A minibinder against the allosteric domain of LeuA

The starting design was an 85-residue minibinder that laid its second β-strand along an exposed strand of its target, the allosteric (dimerisation) domain of a 2-isopropylmalate synthase, LeuA, from the Terrabacteria group. All structures and effects described here were computed from a model, and remain plausible but untested predictions.

Target sequence: MGAARLRVNRLKVEREGGRVRVDVELSHNGQTTLGHGESAEGQQPTVLAAAAATVAALNEFLPAPWRLRCDAAVTQSVAQRDTVIVELQLRSEEVEERLVGSAVADRIPEEAAVRAVLNAAERRTTPLL

Starting binder sequence: QKRKLPLNFSYSDPNGPTLSELLKKARDYYSKNFPDIEKAAWENAEVIKLNIYIDTDDDGGTQYQYDITLILEVDDDDDDDDDDD

Predicted starting complex, target first:
């Protein structure tokens, strides 16, 4: 019950008034969640908004007391490829664990940020779904 | 003088394109109806909205649908009442 993988149904990115707004829709076992994230253009990485939206959507699937937080999302060049790297914190009542994930940004960087969050979290969160 | 021209473009593909490929697709589609838009305007195009739908079938096949809104800066030729010279 619940061995199915999370899927990304929708990614929406809007740039207005110096802000980047991202919505992410995830699905699992026929249920969907929506997460929202924002970043200020020129002050914060735009991939941070996408990572935060993904964490918010993923948190809607997690049972109490489990909760994720996005601590960082950056884009770096690694071996002449752009890679999005994220750092998350997974927490329960008495457990705190840092998770790191990455995804090559070979298409759209915000999509890679979504994949990086799932890469960081999937092994630890899939048993909880 | 320059003015802003918004364009909406939709594209579906099983192999999600890069942003550069997506912009090229939009240019190819619109160049037929807007042949006077300069190459520099396309090179400076800003994507202000990007909406990606991802549909995965039971066999793991994937289809990406992109809805984008671009802003181009184009020449403003609307000196509309100077033709009485």

The strands ran antiparallel, with backbone hydrogen bonds joining binder Ile48, Leu50, Ile52 and Ile54 to target Arg15, Val13, Leu11 and Asn9, respectively. Binder Lys49 lay against target Glu14, and binder Asn51 and Tyr53 met target Arg10. Beside the strand, binder Leu50 rested on target Ile108, and binder Tyr64 hydrogen-bonded to target Arg107. Each variant was compared with the reference, meaning the best design up to that point.

The p.Lys49Glu and p.Tyr64Pro variant of the binder was predicted to keep its affinity. On the second strand, Glu49 formed a salt bridge with target Lys12 but lay near the like charge of target Glu14. On the third, Pro64 gave up the hydrogen bond to target Arg107. Gains and costs may have cancelled, and the reference stood.

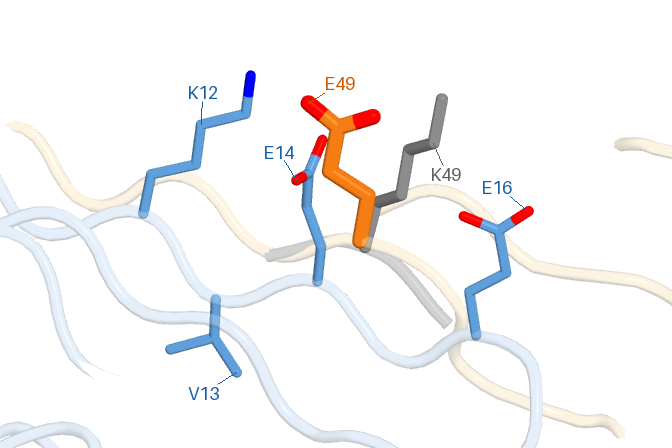
The site of p.Lys49Glu with target Lys12, Val13, Glu14 and Glu16; in close-ups, the old side chain is gray, the new one orange and target residues blue. Each close-up shows one of several predicted models, with close polar atoms joined by dashes; the text follows the consensus of the predictions, so the two can differ.

With p.Thr18Trp introduced, the modelled affinity fell. Thr18, in a binder loop, had only grazed target Asp106 and Arg107. The variant could not be placed reliably on the target, so no new contacts were available to explain the loss, and it was dropped.

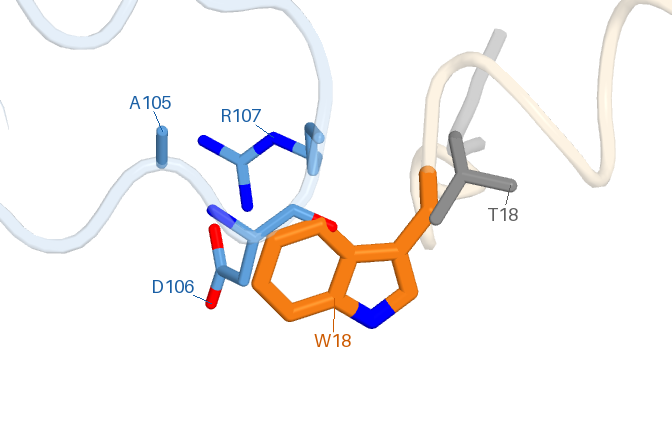
The p.Thr18Trp variant laid onto the earlier pose, with target Ala105, Asp106 and Arg107.

Compared with the reference, the binder carrying p.Pro17Ser, p.Leu19Phe, p.Ile48His and p.Leu50Phe showed a predicted loss of affinity. Binder Pro17 and Leu19 had lightly touched target Arg107 and Ile108, while Ile48 and Leu50 had paired with the target strand. No dependable binding arrangement emerged, and the cause could not be assigned. All four were discarded.

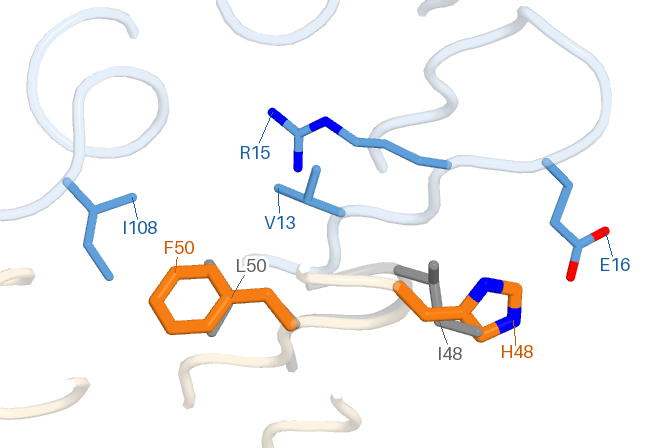
The p.Leu50Phe and p.Ile48His side chains laid onto the earlier pose, with target Val13, Arg15, Glu16 and Ile108.

Together, p.Tyr53Asp and p.Asp55Glu appeared highly beneficial to predicted binding. Where Tyr53 had merely leaned on target Arg10, Asp53 formed a salt bridge with it and also contacted target Lys12. Glu55 brushed target Asn9 and Arg10, whereas Asp55 had had no steady partner. Acidic side chains plausibly suited this basic patch.

The binder also slid two residues along the strand, pairing its Leu50, Ile52 and Ile54 with target Arg15, Val13 and Leu11. In this new register, binder Lys49 gained a salt bridge with target Glu16. The variant became the reference.

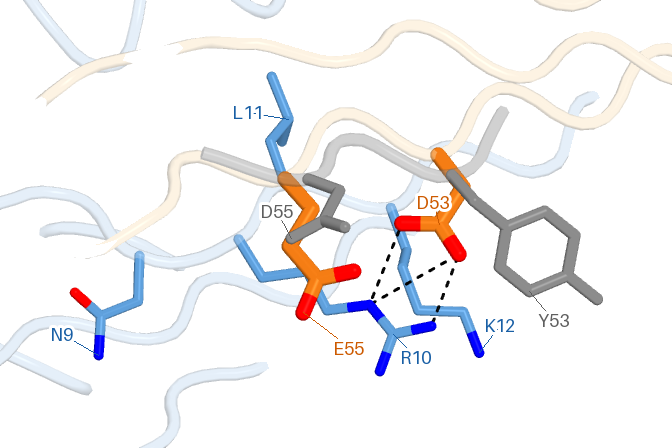
The sites of p.Tyr53Asp and p.Asp55Glu, with the old binder laid onto the new pose beside target Asn9, Arg10, Leu11 and Lys12.

The p.Pro17Leu variant gained affinity in the model. Pro17 had skimmed target Arg107, and Leu17 added only a faint touch on target Ile108. A little more hydrophobic contact or a more flexible loop may have helped, although the contacts hardly explained the gain. The mutation was carried forward.

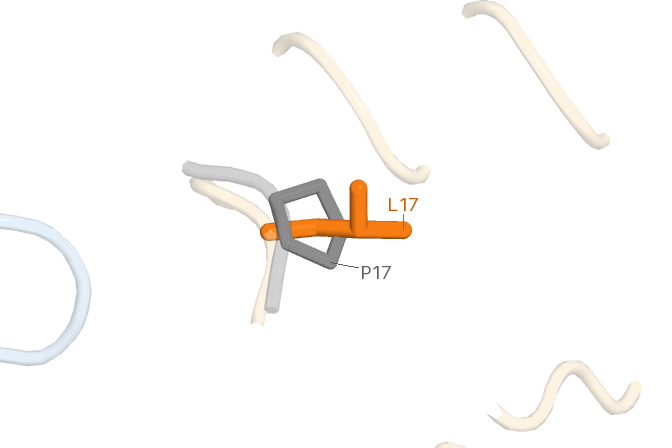
The site of p.Pro17Leu, with no target residue near enough to be drawn.

With p.Asn15Glu introduced, the computed affinity held steady. Binder Asn15 had made a backbone hydrogen bond with target Arg107, while Glu15 found no lasting partner. That loop contact seemed dispensable, and the reference was unchanged.

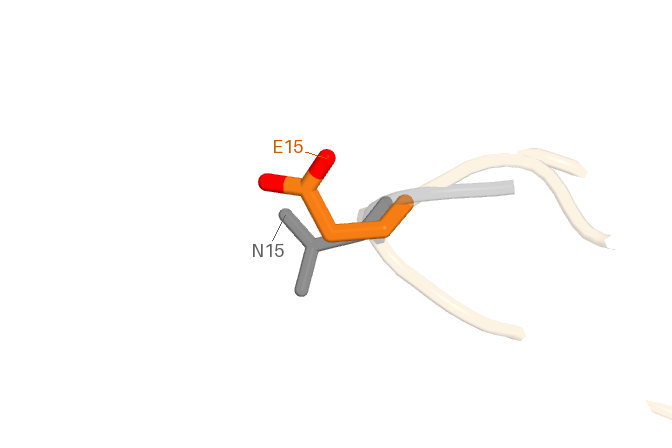
The site of p.Asn15Glu, with no target residue in drawing range.

Relative to the reference, the binder carrying p.Leu17Trp, p.Thr18Glu, p.Leu50Phe and p.Tyr64His showed a loss of predicted affinity. Trp17 only grazed target Arg107, Glu18 settled against it, and Phe50 preserved the contacts with target Arg15. Tyr64 had hydrogen-bonded to target Arg107 and Glu111 and packed against target Ile108, but His64 kept just a light touch on the last of these. Binder Lys49 also lost its salt bridges to target Glu14 and Glu16. These losses may have outweighed new bonds from binder Gly16 and Glu55, and the set was rejected.

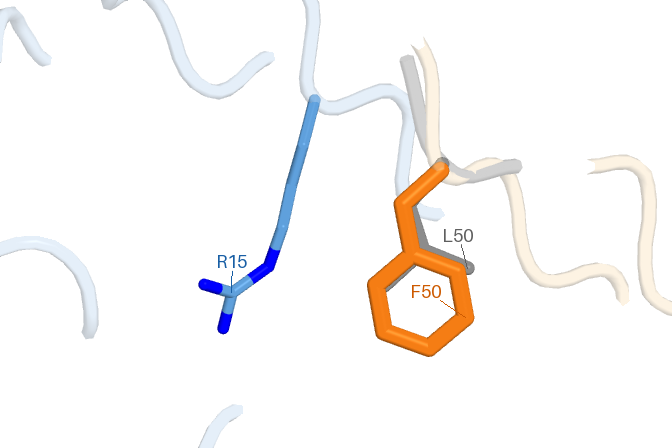
The site of p.Leu50Phe beside target Arg15.

The pair p.Lys24Ala and p.Trp42Ile appeared inconsequential for modelled binding. Both positions lay in binder helices and had no steady target contact before or after. Some contacts lapsed elsewhere, including the salt bridge from binder Lys49 to target Glu14, without evident cost. Neither mutation was kept.

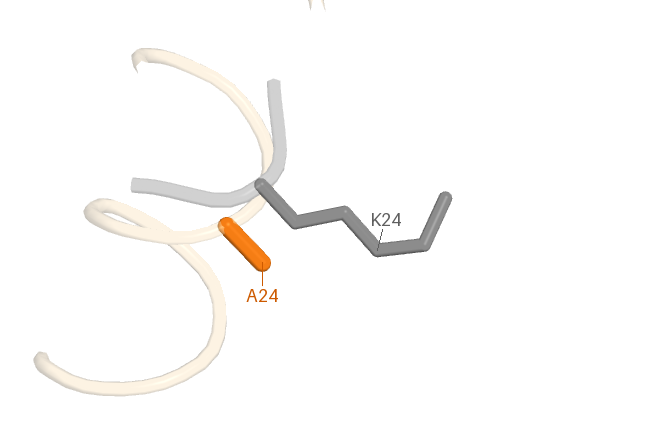
The site of p.Lys24Ala, with no target residue close enough to show.

The p.Glu55Asp and p.Glu73Leu variant was predicted to lose affinity. Asp55, like Glu55, only brushed target Asn9 and Arg10, and binder position 73, on the third strand, stayed clear of the target. The shorter acid may have reached the basic patch less well, but the contacts showed no difference. The variant was set aside.

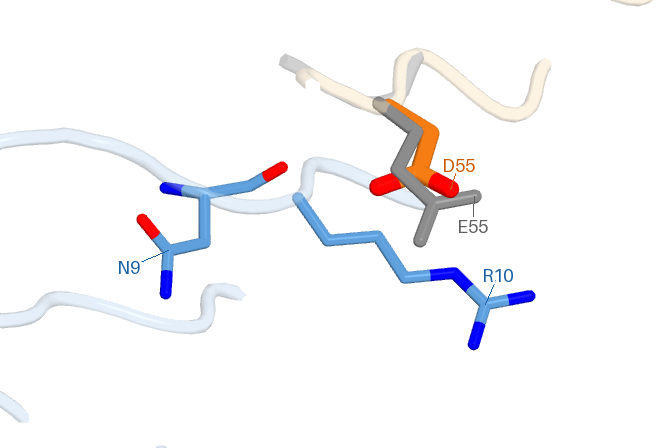
The site of p.Glu55Asp with target Asn9 and Arg10.

With p.Asn51Ile introduced, the expected affinity stayed about the same. Asn51 had rested on target Glu14, and Ile51 reached target Lys12 as well, while binder Ile54 lost touch with target Glu111. A hydrophobic side chain apparently offered little between these charged residues, and Asn51 was retained.

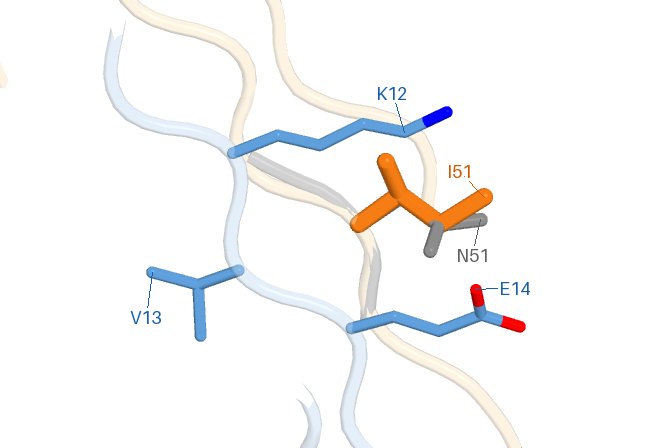
The site of p.Asn51Ile with target Lys12, Val13 and Glu14.

Compared with the reference, the binder carrying p.Ile52Gln and p.Ile54Trp showed a large predicted loss of affinity. Ile52 had packed against target Val13 and Ile108, and Ile54 against target Leu11 and Glu111. The model found no convincing placement for the variant, which was discarded. Polarity at one position, bulk at the other, or both probably disrupted this largely hydrophobic seam.

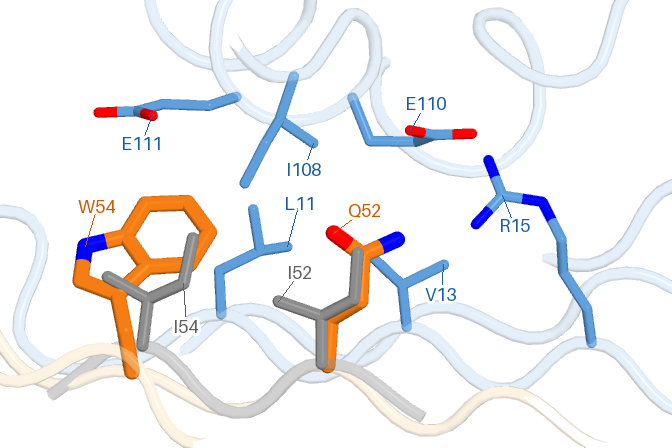
The sites of p.Ile54Trp and p.Ile52Gln with target Leu11, Val13, Arg15, Ile108, Glu110 and Glu111.

The mutation p.Asn15Gly appeared neutral for predicted binding and was not adopted. The backbone hydrogen bond with target Arg107 dwindled to a light touch, again suggesting that this binder loop position contributed little.

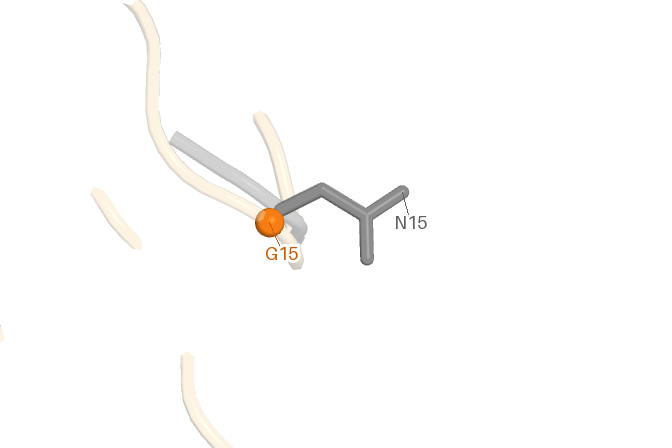
The site of p.Asn15Gly, with no target residue near enough to appear.

The p.Lys49Ala and p.Leu50Tyr variant lost much of its modelled affinity. Ala49 could not replace the salt bridges to target Glu14 and Glu16. Tyr50 contacted target Val13 and hydrogen-bonded to target Glu110, but gave up the backbone pairing that Leu50 had made with target Arg15. Either change could have loosened this end of the strand, and both were dropped.

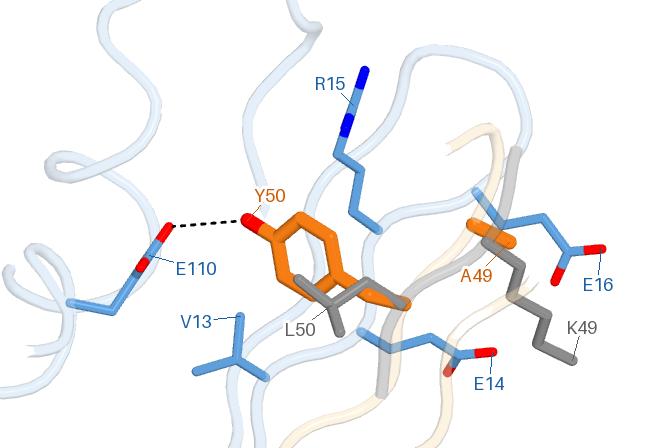
The sites of p.Leu50Tyr and p.Lys49Ala with target Val13, Glu14, Arg15, Glu16 and Glu110.

With p.Asn15His, p.Ile48Val, p.Leu50Ile and p.Ile52Phe introduced, the predicted affinity fell sharply. His15 only grazed target Arg107, while Val48 and Ile50 reproduced their predecessors' contacts. Phe52 extended its packing to target Leu11 and Glu110, yet binder Tyr64 left target Ile108 and binder Lys49 lost its bridge to target Glu16. The ring may have crowded the seam, though its effect was not isolated. The reference stood.

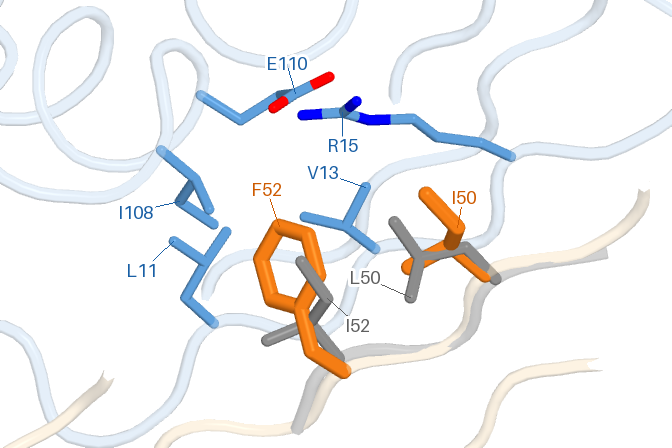
The sites of p.Ile52Phe and p.Leu50Ile with target Leu11, Val13, Arg15, Ile108 and Glu110.

Against the reference, the binder carrying p.Ile54Asp showed a large loss of computed affinity. Asp54 abandoned target Leu11, pairing instead with target Asn9 and forming a salt bridge with target Arg7. The strand slipped back to its starting register, separating binder Lys49 from target Glu16. A charge was presumably unwelcome against the leucine, which suggested that Ile54 helped to fix the register. The isoleucine was kept.

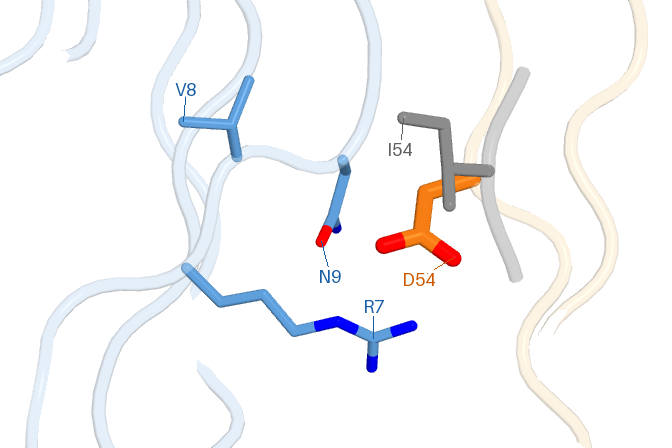
The site of p.Ile54Asp, with the old binder laid onto the new pose beside target Arg7, Val8 and Asn9.

The combination of p.Lys49Tyr and p.Tyr66Val appeared strongly detrimental to predicted binding. Tyr49 hydrogen-bonded to target Glu14 and lay against target Glu16, but lacked the charge for salt bridges. On the third strand, Val66 lost the contact that Tyr66 had made with target Ile108, and binder Tyr64 lost its packing there and its hydrogen bond to target Glu111. Both regions may have contributed, and the pair was rejected.

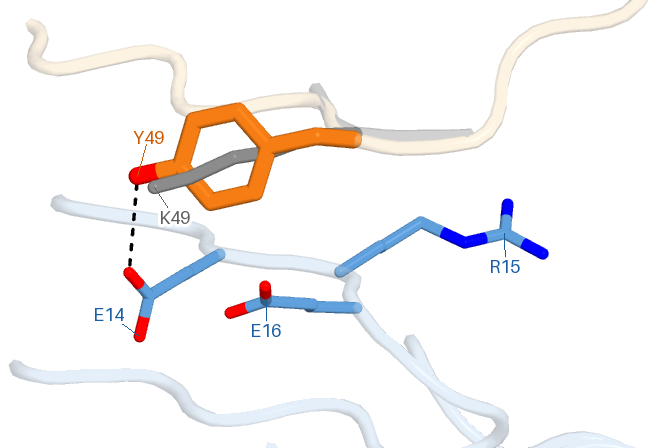
The site of p.Lys49Tyr with target Glu14, Arg15 and Glu16.

The p.Thr18Trp, p.Ile48Tyr, p.Thr56Ile and p.Glu73Leu variant was predicted to gain affinity. Trp18 turned a glancing contact into packing against target Asp106 and Arg107. Ile56 kept the backbone pairing with target Asn9 and added hydrophobic contact with target Val8, while binder Glu55 gained a salt bridge with target Arg10. Tyr48 remained peripheral, and Leu73 had no steady target contact. No single mutation could be credited, but since p.Thr18Trp alone had fared worse in the starting design, its effect probably depended on the register or the accompanying changes. This variant became the reference.

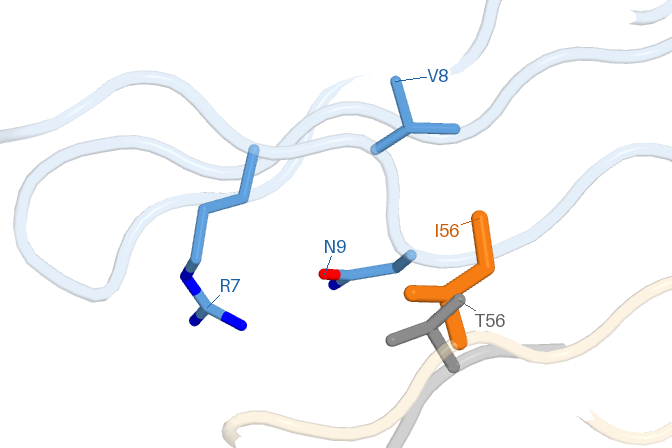
The site of p.Thr56Ile with target Arg7, Val8 and Asn9.

With p.Asp53Lys introduced, the modelled affinity fell steeply. Asp53 had bridged to target Arg10 and contacted target Lys12, whereas the variant had no reliable position on the target. Repulsion between the new lysine and these basic residues was the likely cause, and Asp53 was retained.

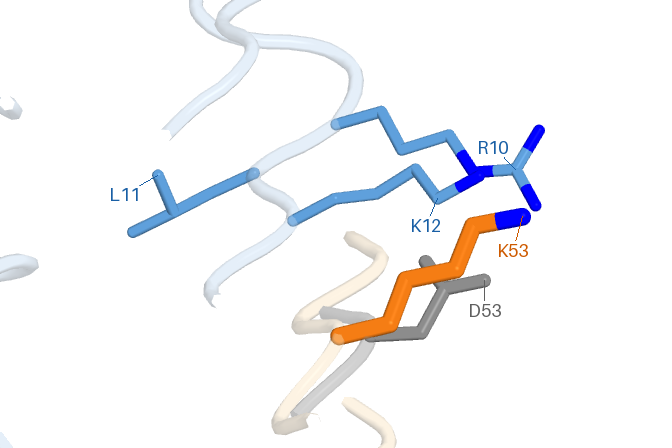
The p.Asp53Lys variant laid onto the earlier pose, with target Arg10, Leu11 and Lys12.

The best design overall carried p.Pro17Leu, p.Thr18Trp, p.Ile48Tyr, p.Tyr53Asp, p.Asp55Glu, p.Thr56Ile and p.Glu73Leu. Its interface was modelled with confidence, and it was predicted to bind far better than the starting design.

Final binder sequence: QKRKLPLNFSYSDPNGLWLSELLKKARDYYSKNFPDIEKAAWENAEVYKLNIDIEIDDDGGTQYQYDITLILLVDDDDDDDDDDD

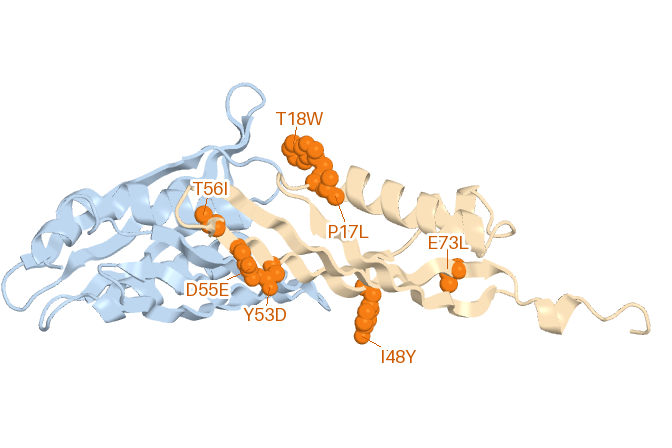
The final complex, with the target in pale blue, the binder in pale orange and side chains that differ from the start as orange spheres.

The predictions favored a binder strand whose positions 50, 52, 54 and 56 paired with target Arg15, Val13, Leu11 and Asn9. These positions were best filled by aliphatic side chains, Leu50 and three isoleucines, with the isoleucines covering target Ile108, Leu11 and Val8. The opposite face of the strand called for complementary charges: binder Asp53 and Glu55 near target Arg10 and Lys12, and binder Lys49 near target Glu14 and Glu16. Binder Asp58 added a salt bridge to target Arg7. Beside the strand, the favored designs placed binder Tyr64 and Tyr66 by target Ile108 and, in the final background, binder Trp18 against target Asp106 and Arg107. Binder positions 15 and 51 tolerated change.

The clearest things to avoid were a positive charge at binder position 53 and a negative one at 54. With less certainty, because the mutations came in groups, the predictions also disfavored aromatic residues at 50, 52 or 54, a polar residue at 52, and the loss of Lys49 or either tyrosine once the register had shifted.